The target is a bacterial YwbE family protein.

Target sequence: MDGRKRSDIKPGARVQVVQKQDQRSGKLTEGVVERILTNSATHPHGIKVRLVGGVVGRVKAIIS

Starting nanobody, numbered sequentially along the chain: EVQLVESGGGLVQPGGSLRLSCAASGFTFSKNTMSWVRQAPGKGLEWIGRIEKDGTTAYNPSLKSLVTISRDNSKNTLYLQMNSLRAEDTATYYCATIVKVSKSYSRSYWGQGTTVTVSS

Every structure and outcome described here is a computational prediction, and none has been measured.

## Variant 1: Ser106Gln and Arg107Asn

Both mutations lie in the binder's CDR3. Ser106 pairs its backbone with target Leu28 and Glu30, hydrogen-bonds to Lys27 and rests against Thr29, while binder Arg107 forms a salt bridge with Glu30. The variant comes out behind in the prediction. It has no reliable docking arrangement, so the contacts cannot tell us which mutation is responsible.

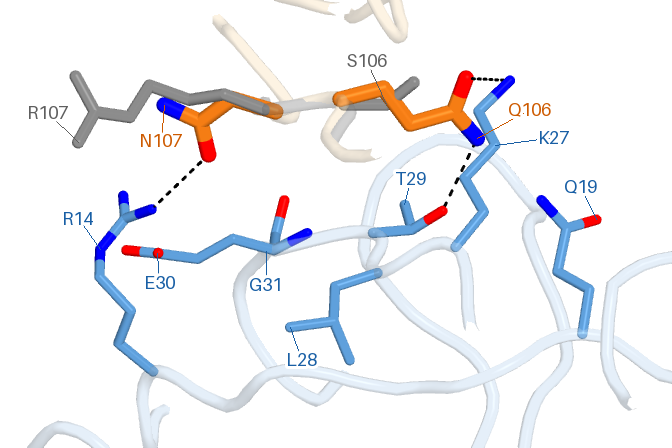
Ser106Gln and Arg107Asn near target Lys27 to Gly31, with old side chains in gray, new ones in orange and target residues in blue. Each close-up shows one of several predicted models, with close polar atoms joined by dashes; the discussion ignores those that don't recur across predictions.

## Variant 2: Ser35Gly and Tyr105Asp

Ser35, in CDR1, hydrogen-bonds to the backbone of target Gly53. Tyr105, in CDR3, lies against target Gln16, Leu28 and Glu30, hydrogen-bonding to the two polar residues. Replacing both is predicted to destabilize the complex, and no convincing pose emerges. An aspartate beside Glu30 may be repelled, though its effect cannot be separated from the glycine's.

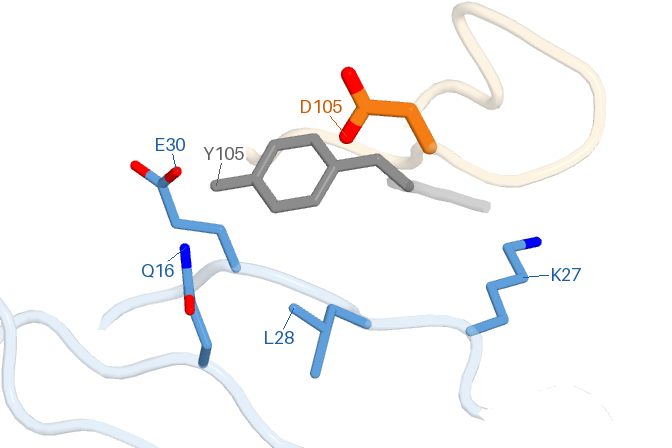
Tyr105Asp laid onto the parent's pose, beside target Gln16, Leu28 and Glu30.

## Variant 3: Ser104Leu

Ser104, in CDR3, meets the target only through a main-chain hydrogen bond with Leu28. With leucine here the modelled interface improves, and this variant becomes the parent. The backbone bond survives, and the new side chain lies against target Lys27, plausibly using the lysine's methylene groups as a small nonpolar surface.

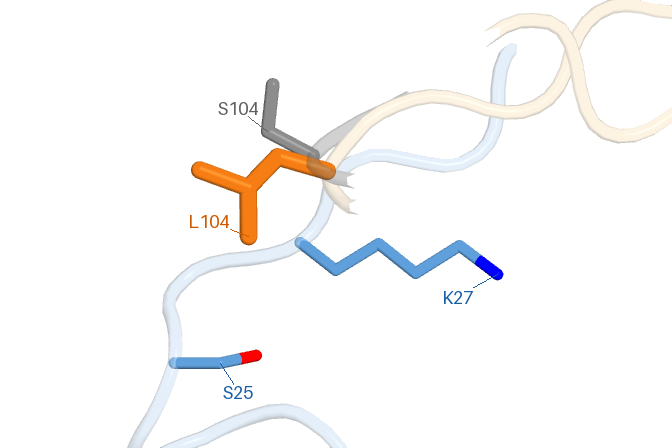
Ser104Leu beside target Ser25 and Lys27.

## Variant 4: Ser108Gln

In the parent, CDR3 residue Ser108 hydrogen-bonds to target Arg14 and pairs its backbone with Glu30. Glutamine brings a large predicted gain and is carried forward.

It keeps the Glu30 pairing, makes a backbone hydrogen bond to Arg14, lies over Gly31 and bonds to the main chain of target Val32 and Val52. Binder Trp47 loses contact with target Glu34. Glycine leaves room above the strand, and glutamine seems long enough to cross that space and offer its amide to the backbone groups beyond.

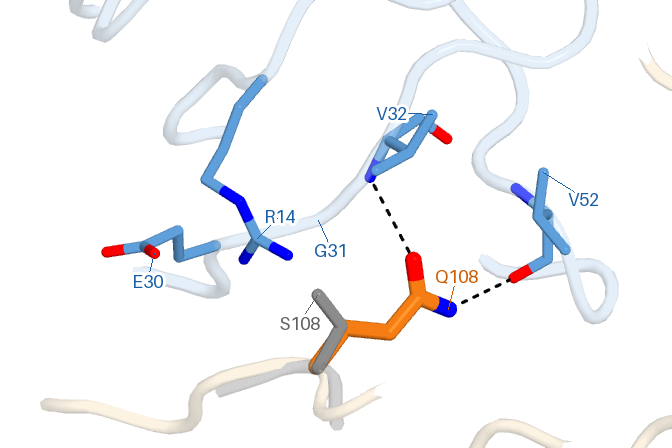
Ser108Gln among target Arg14, Glu30, Gly31, Val32 and Val52.

## Variant 5: Ile98Ser and Ser106Ile

Ile98, in CDR3, sits against target Thr29 and Val55, while Ser106 bonds to target Lys27 and the backbone of Leu28 and Glu30. The variant is inferior by the score. Ile106 keeps the backbone pairing and contacts Lys27 and Thr29, but Ser98 finds no lasting partner. The new packing probably fails to repay the loss of Ile98's contacts and the hydrogen bond to Lys27.

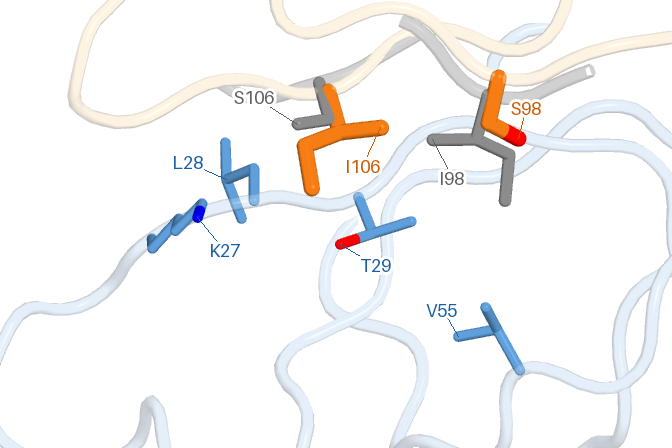
Ile98Ser and Ser106Ile with target Lys27, Leu28, Thr29 and Val55.

## Variant 6: Ser35Thr and Gln108Val

Binder Ser35 now only grazes target Gly53, whereas Gln108 ties together target Arg14, Glu30, Gly31, Val32 and Val52. The modelled interface deteriorates sharply, and the nanobody cannot be placed with confidence. Valine is short and has no amide, which makes it the likelier culprit, although the threonine may contribute.

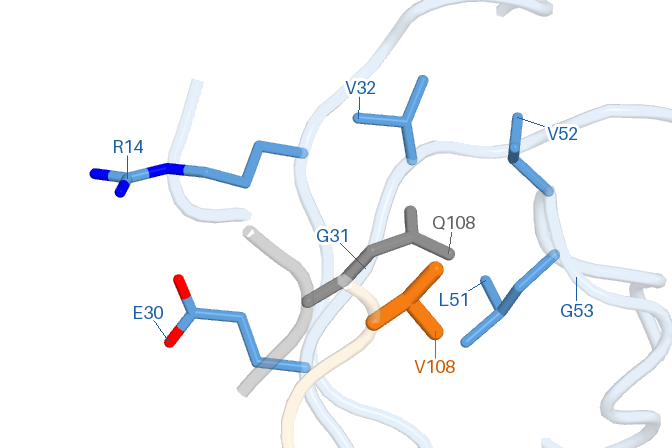
Gln108Val near target Glu30, Gly31, Val32 and Val52.

## Variant 7: Ile98Asn and Ser106Arg

These mutations replace the isoleucine lying on target Thr29 and Val55, and the serine bonded to Lys27, Leu28 and Glu30. The result is a large predicted loss.

Asn98 trades its packing for a hydrogen bond to the Glu30 backbone. Arg106 keeps the strand pairing, bonds to Thr29 and reaches target Asp22 for a salt bridge, but also brings its charge close to Lys27. Repulsion and lost nonpolar contact may outweigh the added polar bonds.

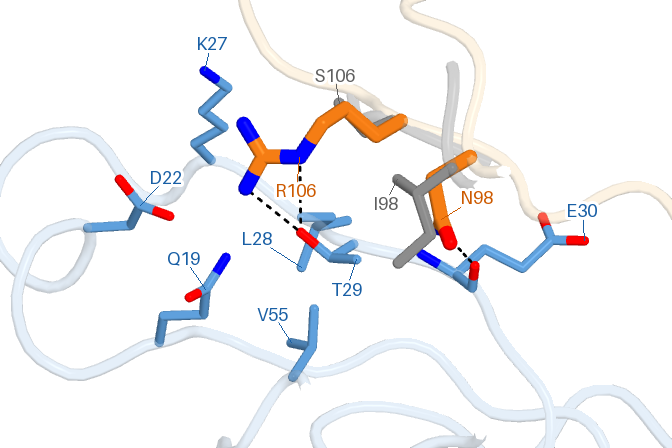
Ile98Asn and Ser106Arg with target Asp22, Lys27, Thr29, Glu30 and Val55.

## Variant 8: Gln108Glu

Binder Gln108, which bonds to the backbone of target Val32 and Val52, becomes an acid of nearly the same shape. This is predicted to destabilize the complex greatly.

Glutamate still covers Gly31 and bonds to Glu30 and Val32, but exchanges the Val52 hydrogen bond for one to Gly53 and loses the link to Arg14. An amide both donates and accepts hydrogen bonds, whereas a carboxylate only accepts and is costly to bury, which probably explains the difference.

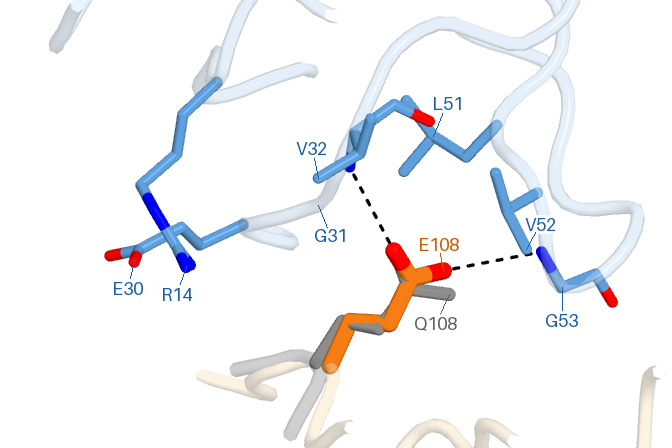
Gln108Glu among target Arg14, Gly31, Val32, Val52 and Gly53.

## Variant 9: Ser106Asp and Arg107Lys

Binder Ser106 hydrogen-bonds to target Lys27, and Arg107 lies along target Glu30 in a salt bridge. The prediction is essentially unchanged, so the parent stays. Asp106 forms a salt bridge with Lys27 and touches Thr29, while Lys107 merely rests on Glu30 and binder Tyr105 loses its bond to Gln16. Gains and losses may simply cancel.

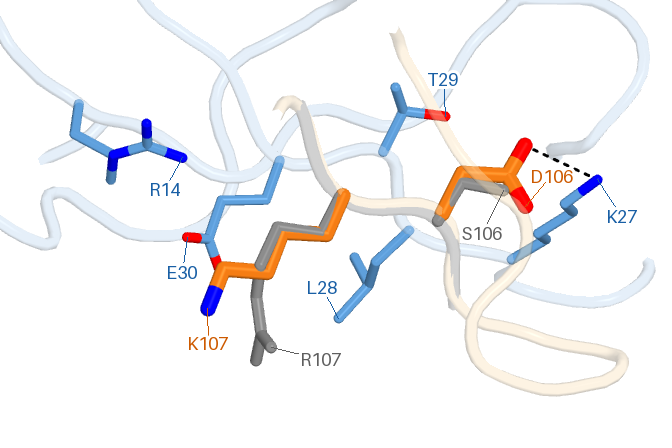
Ser106Asp and Arg107Lys along target Lys27 to Glu30.

## Variant 10: Ile98Leu and Tyr105Leu

Binder Ile98 contacts target Thr29 and Val55, and Tyr105 spans target Gln16, Leu28 and Glu30. The double leucine variant comes out about level in the prediction and is not kept. Leu98 retains only Thr29, Leu105 only Leu28, and binder Leu104 leaves Lys27. These lost contacts appear to be worth little here, or are offset by something the contacts do not reveal.

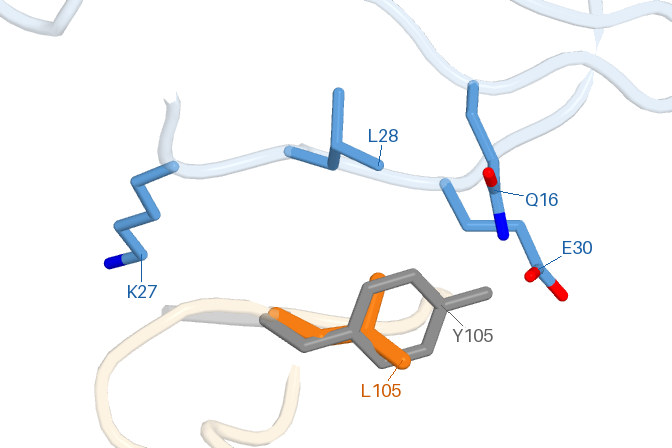
Tyr105Leu beside target Gln16, Leu28 and Glu30.

## Variant 11: Tyr105Trp

A larger ring replaces the tyrosine that covers target Leu28 and hydrogen-bonds to Gln16 and Glu30. The modelled interface deteriorates. Tryptophan touches all three residues without the hydrogen bonds, and binder Leu104 and Arg107 lose their packing on Lys27 and Glu30. Since the leucine variant gives up the same bonds at no evident cost, bulk is the likelier problem.

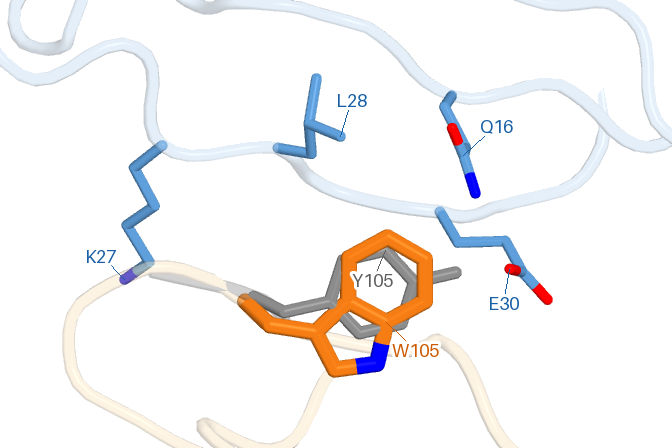
Tyr105Trp beside target Gln16, Lys27, Leu28 and Glu30.

## Variant 12: Tyr105Arg and Ser106Gly

Together, binder Tyr105 and Ser106 contact target Gln16, Lys27, Leu28 and Glu30. The variant falls far behind in the prediction, with no trustworthy binding pose. Glycine could loosen the segment that pairs with the target strand, and arginine may suit the Leu28 surface poorly, but both ideas are conjecture.

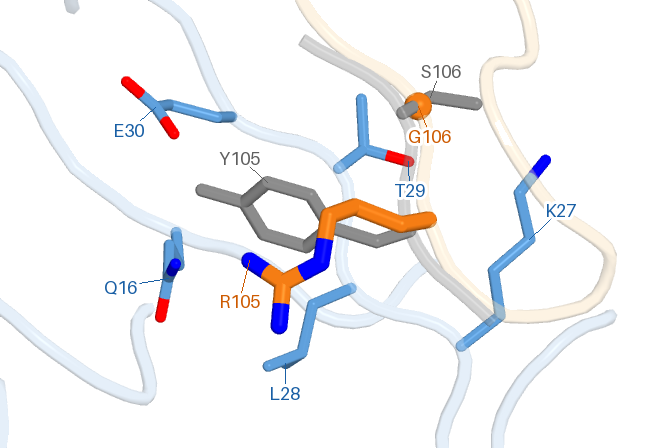
Tyr105Arg and Ser106Gly with target Gln16 and Lys27 to Glu30.

## Variant 13: Tyr105Met

Here a flexible nonpolar chain replaces the binder ring lying across target Gln16, Leu28 and Glu30. By the score it is neither superior nor inferior, and the parent is retained. Met105 touches only Leu28, and binder Leu104 again leaves Lys27. Covering Leu28 with a moderately sized hydrophobic group seems sufficient.

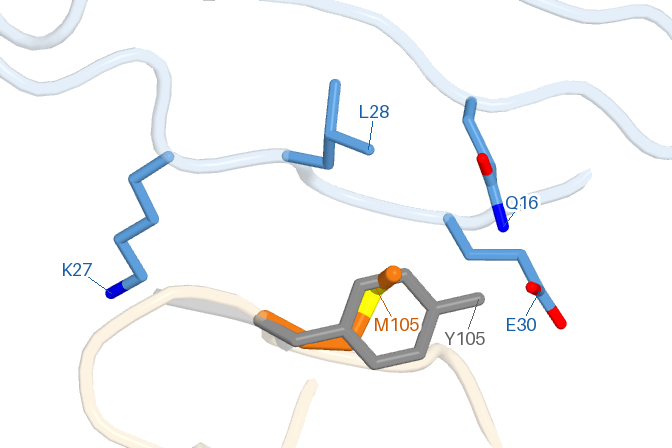
Tyr105Met beside target Gln16, Leu28 and Glu30.

## Variant 14: Gln108His

Histidine replaces the glutamine that pairs with target Glu30 and bonds to Arg14, Val32 and Val52. A large predicted loss follows.

His108 rests on Glu30 and Gly31 but makes none of those hydrogen bonds. Binder Ile98, Leu104 and Arg107 each lose some packing, while Trp47 gains contacts with target Glu34 and Val52, and binder Arg50 with Gly53. The rigid ring apparently cannot mimic the amide, and the nanobody seems to shift in response.

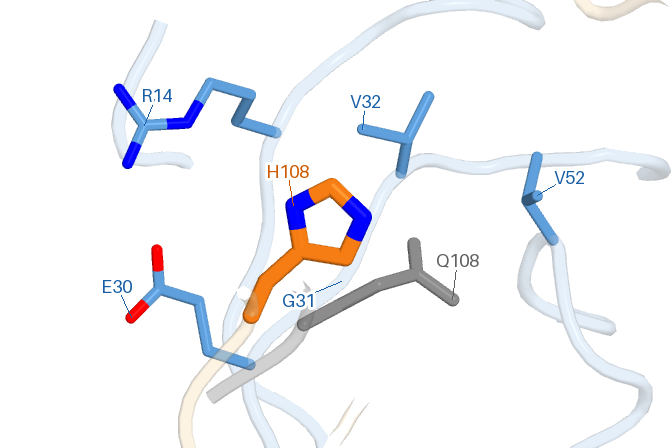
Gln108His among target Arg14, Glu30, Gly31, Val32 and Val52.

## Variant 15: Ile98Leu and Leu104Glu

Binder Ile98 leans on target Thr29 and Val55, and Leu104 on target Lys27. This pair is predicted to destabilize the complex. Leu98 loses Val55, and Glu104 keeps only the backbone bond to Leu28, forming no salt bridge with Lys27. Ile98Leu is tolerated in variant 10, so suspicion falls on the glutamate, though neither mutation is tested alone.

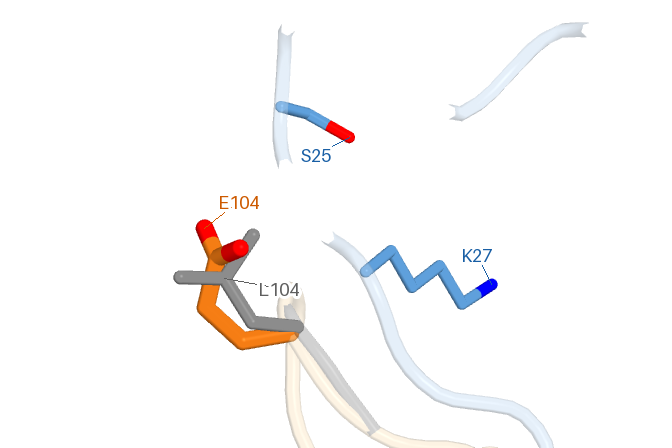
Leu104Glu beside target Ser25 and Lys27.

## Variant 16: Ser35Asp and Lys100Ala

Binder Ser35 only brushes target Gly53, and Lys100, in CDR3, has no persistent contact with the target. The variant comes out ahead in the prediction and becomes the parent. Asp35 remains marginal, Ala100 makes no stable contact, and binder Ser106 loses its hydrogen bond to Lys27. The contacts do not explain the gain, and neither mutation can take sole credit.

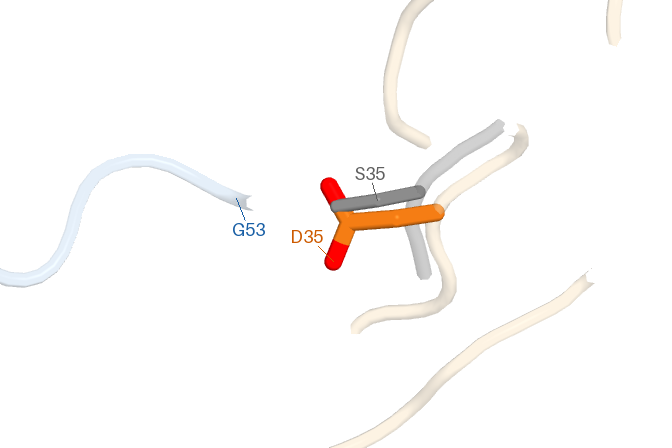
Ser35Asp beside target Gly53.

## Variant 17: Val99Tyr and Arg107Ala

Val99, in CDR3, has no regular target partner, while Arg107 makes the salt bridge with target Glu30. Predicted stability is about the same, and the parent stands. Tyr99 finds no partner either, Ala107 only skims Arg14 and Glu30, and binder Tyr105 loses contact with Gln16. The salt bridge looks dispensable, unless the new tyrosine compensates indirectly.

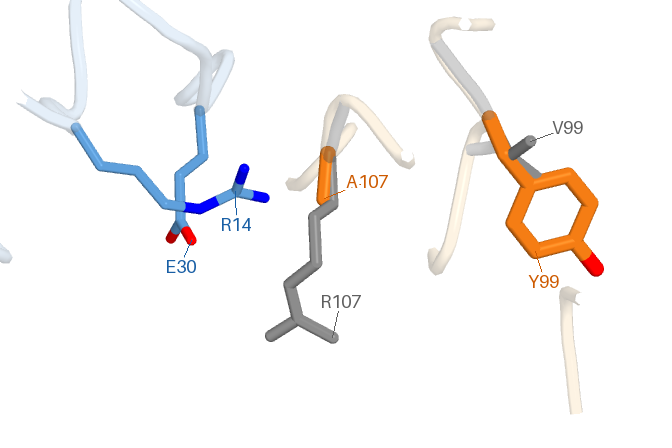
Val99Tyr and Arg107Ala with target Arg14 and Glu30.

## The final design

The best design is variant 16, carrying Ser35Asp, Lys100Ala, Ser104Leu and Ser108Gln. It is far superior to the start by the score, and its interface is predicted with confidence.

Final sequence: EVQLVESGGGLVQPGGSLRLSCAASGFTFSKNTMDWVRQAPGKGLEWIGRIEKDGTTAYNPSLKSLVTISRDNSKNTLYLQMNSLRAEDTATYYCATIVAVSKLYSRQYWGQGTTVTVSS

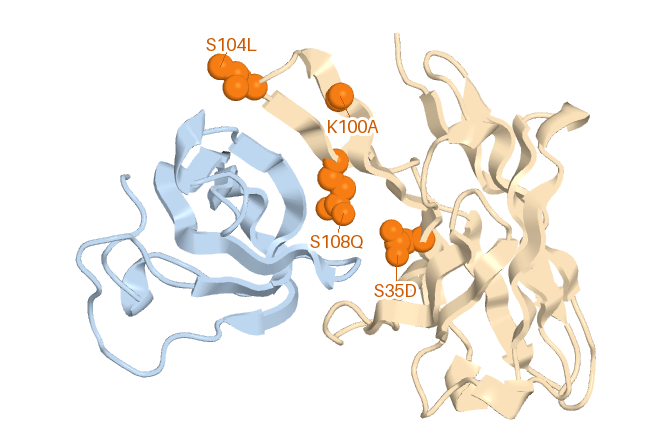
The final complex, with the target in pale blue, the binder in pale orange and the side chains that differ from the start as orange spheres.

## What this target wants from a binder

The predictions favor a CDR3 that runs alongside the target strand from Leu28 to Glu30, paired through the backbone of binder residues 104, 106 and 108. The clearest side-chain preference is glutamine at 108, which crosses target Gly31 to reach the backbone of Val32 and Val52. Serine, glutamate and histidine are all far inferior there by the score.

Nonpolar contacts surround these bonds. The models favor leucine at binder 104 near target Lys27, and tyrosine or a medium hydrophobic residue at 105 over Leu28. They also appear to favor an aliphatic residue at 98 against Thr29. In the framework, Val37 and Trp110 cover target Val52, with Trp110 also on Val32, though neither is varied.

The remaining evidence comes from paired mutations. Binder position 106 accommodates serine or aspartate, 107 tolerates losing its salt bridge, and Asp35 with Ala100 gives an unexplained predicted gain. The predictions argue against tryptophan at 105 and, more tentatively, against charge at 105, glutamate at 104, small polar residues at 98, and glycine or bulky side chains at 106.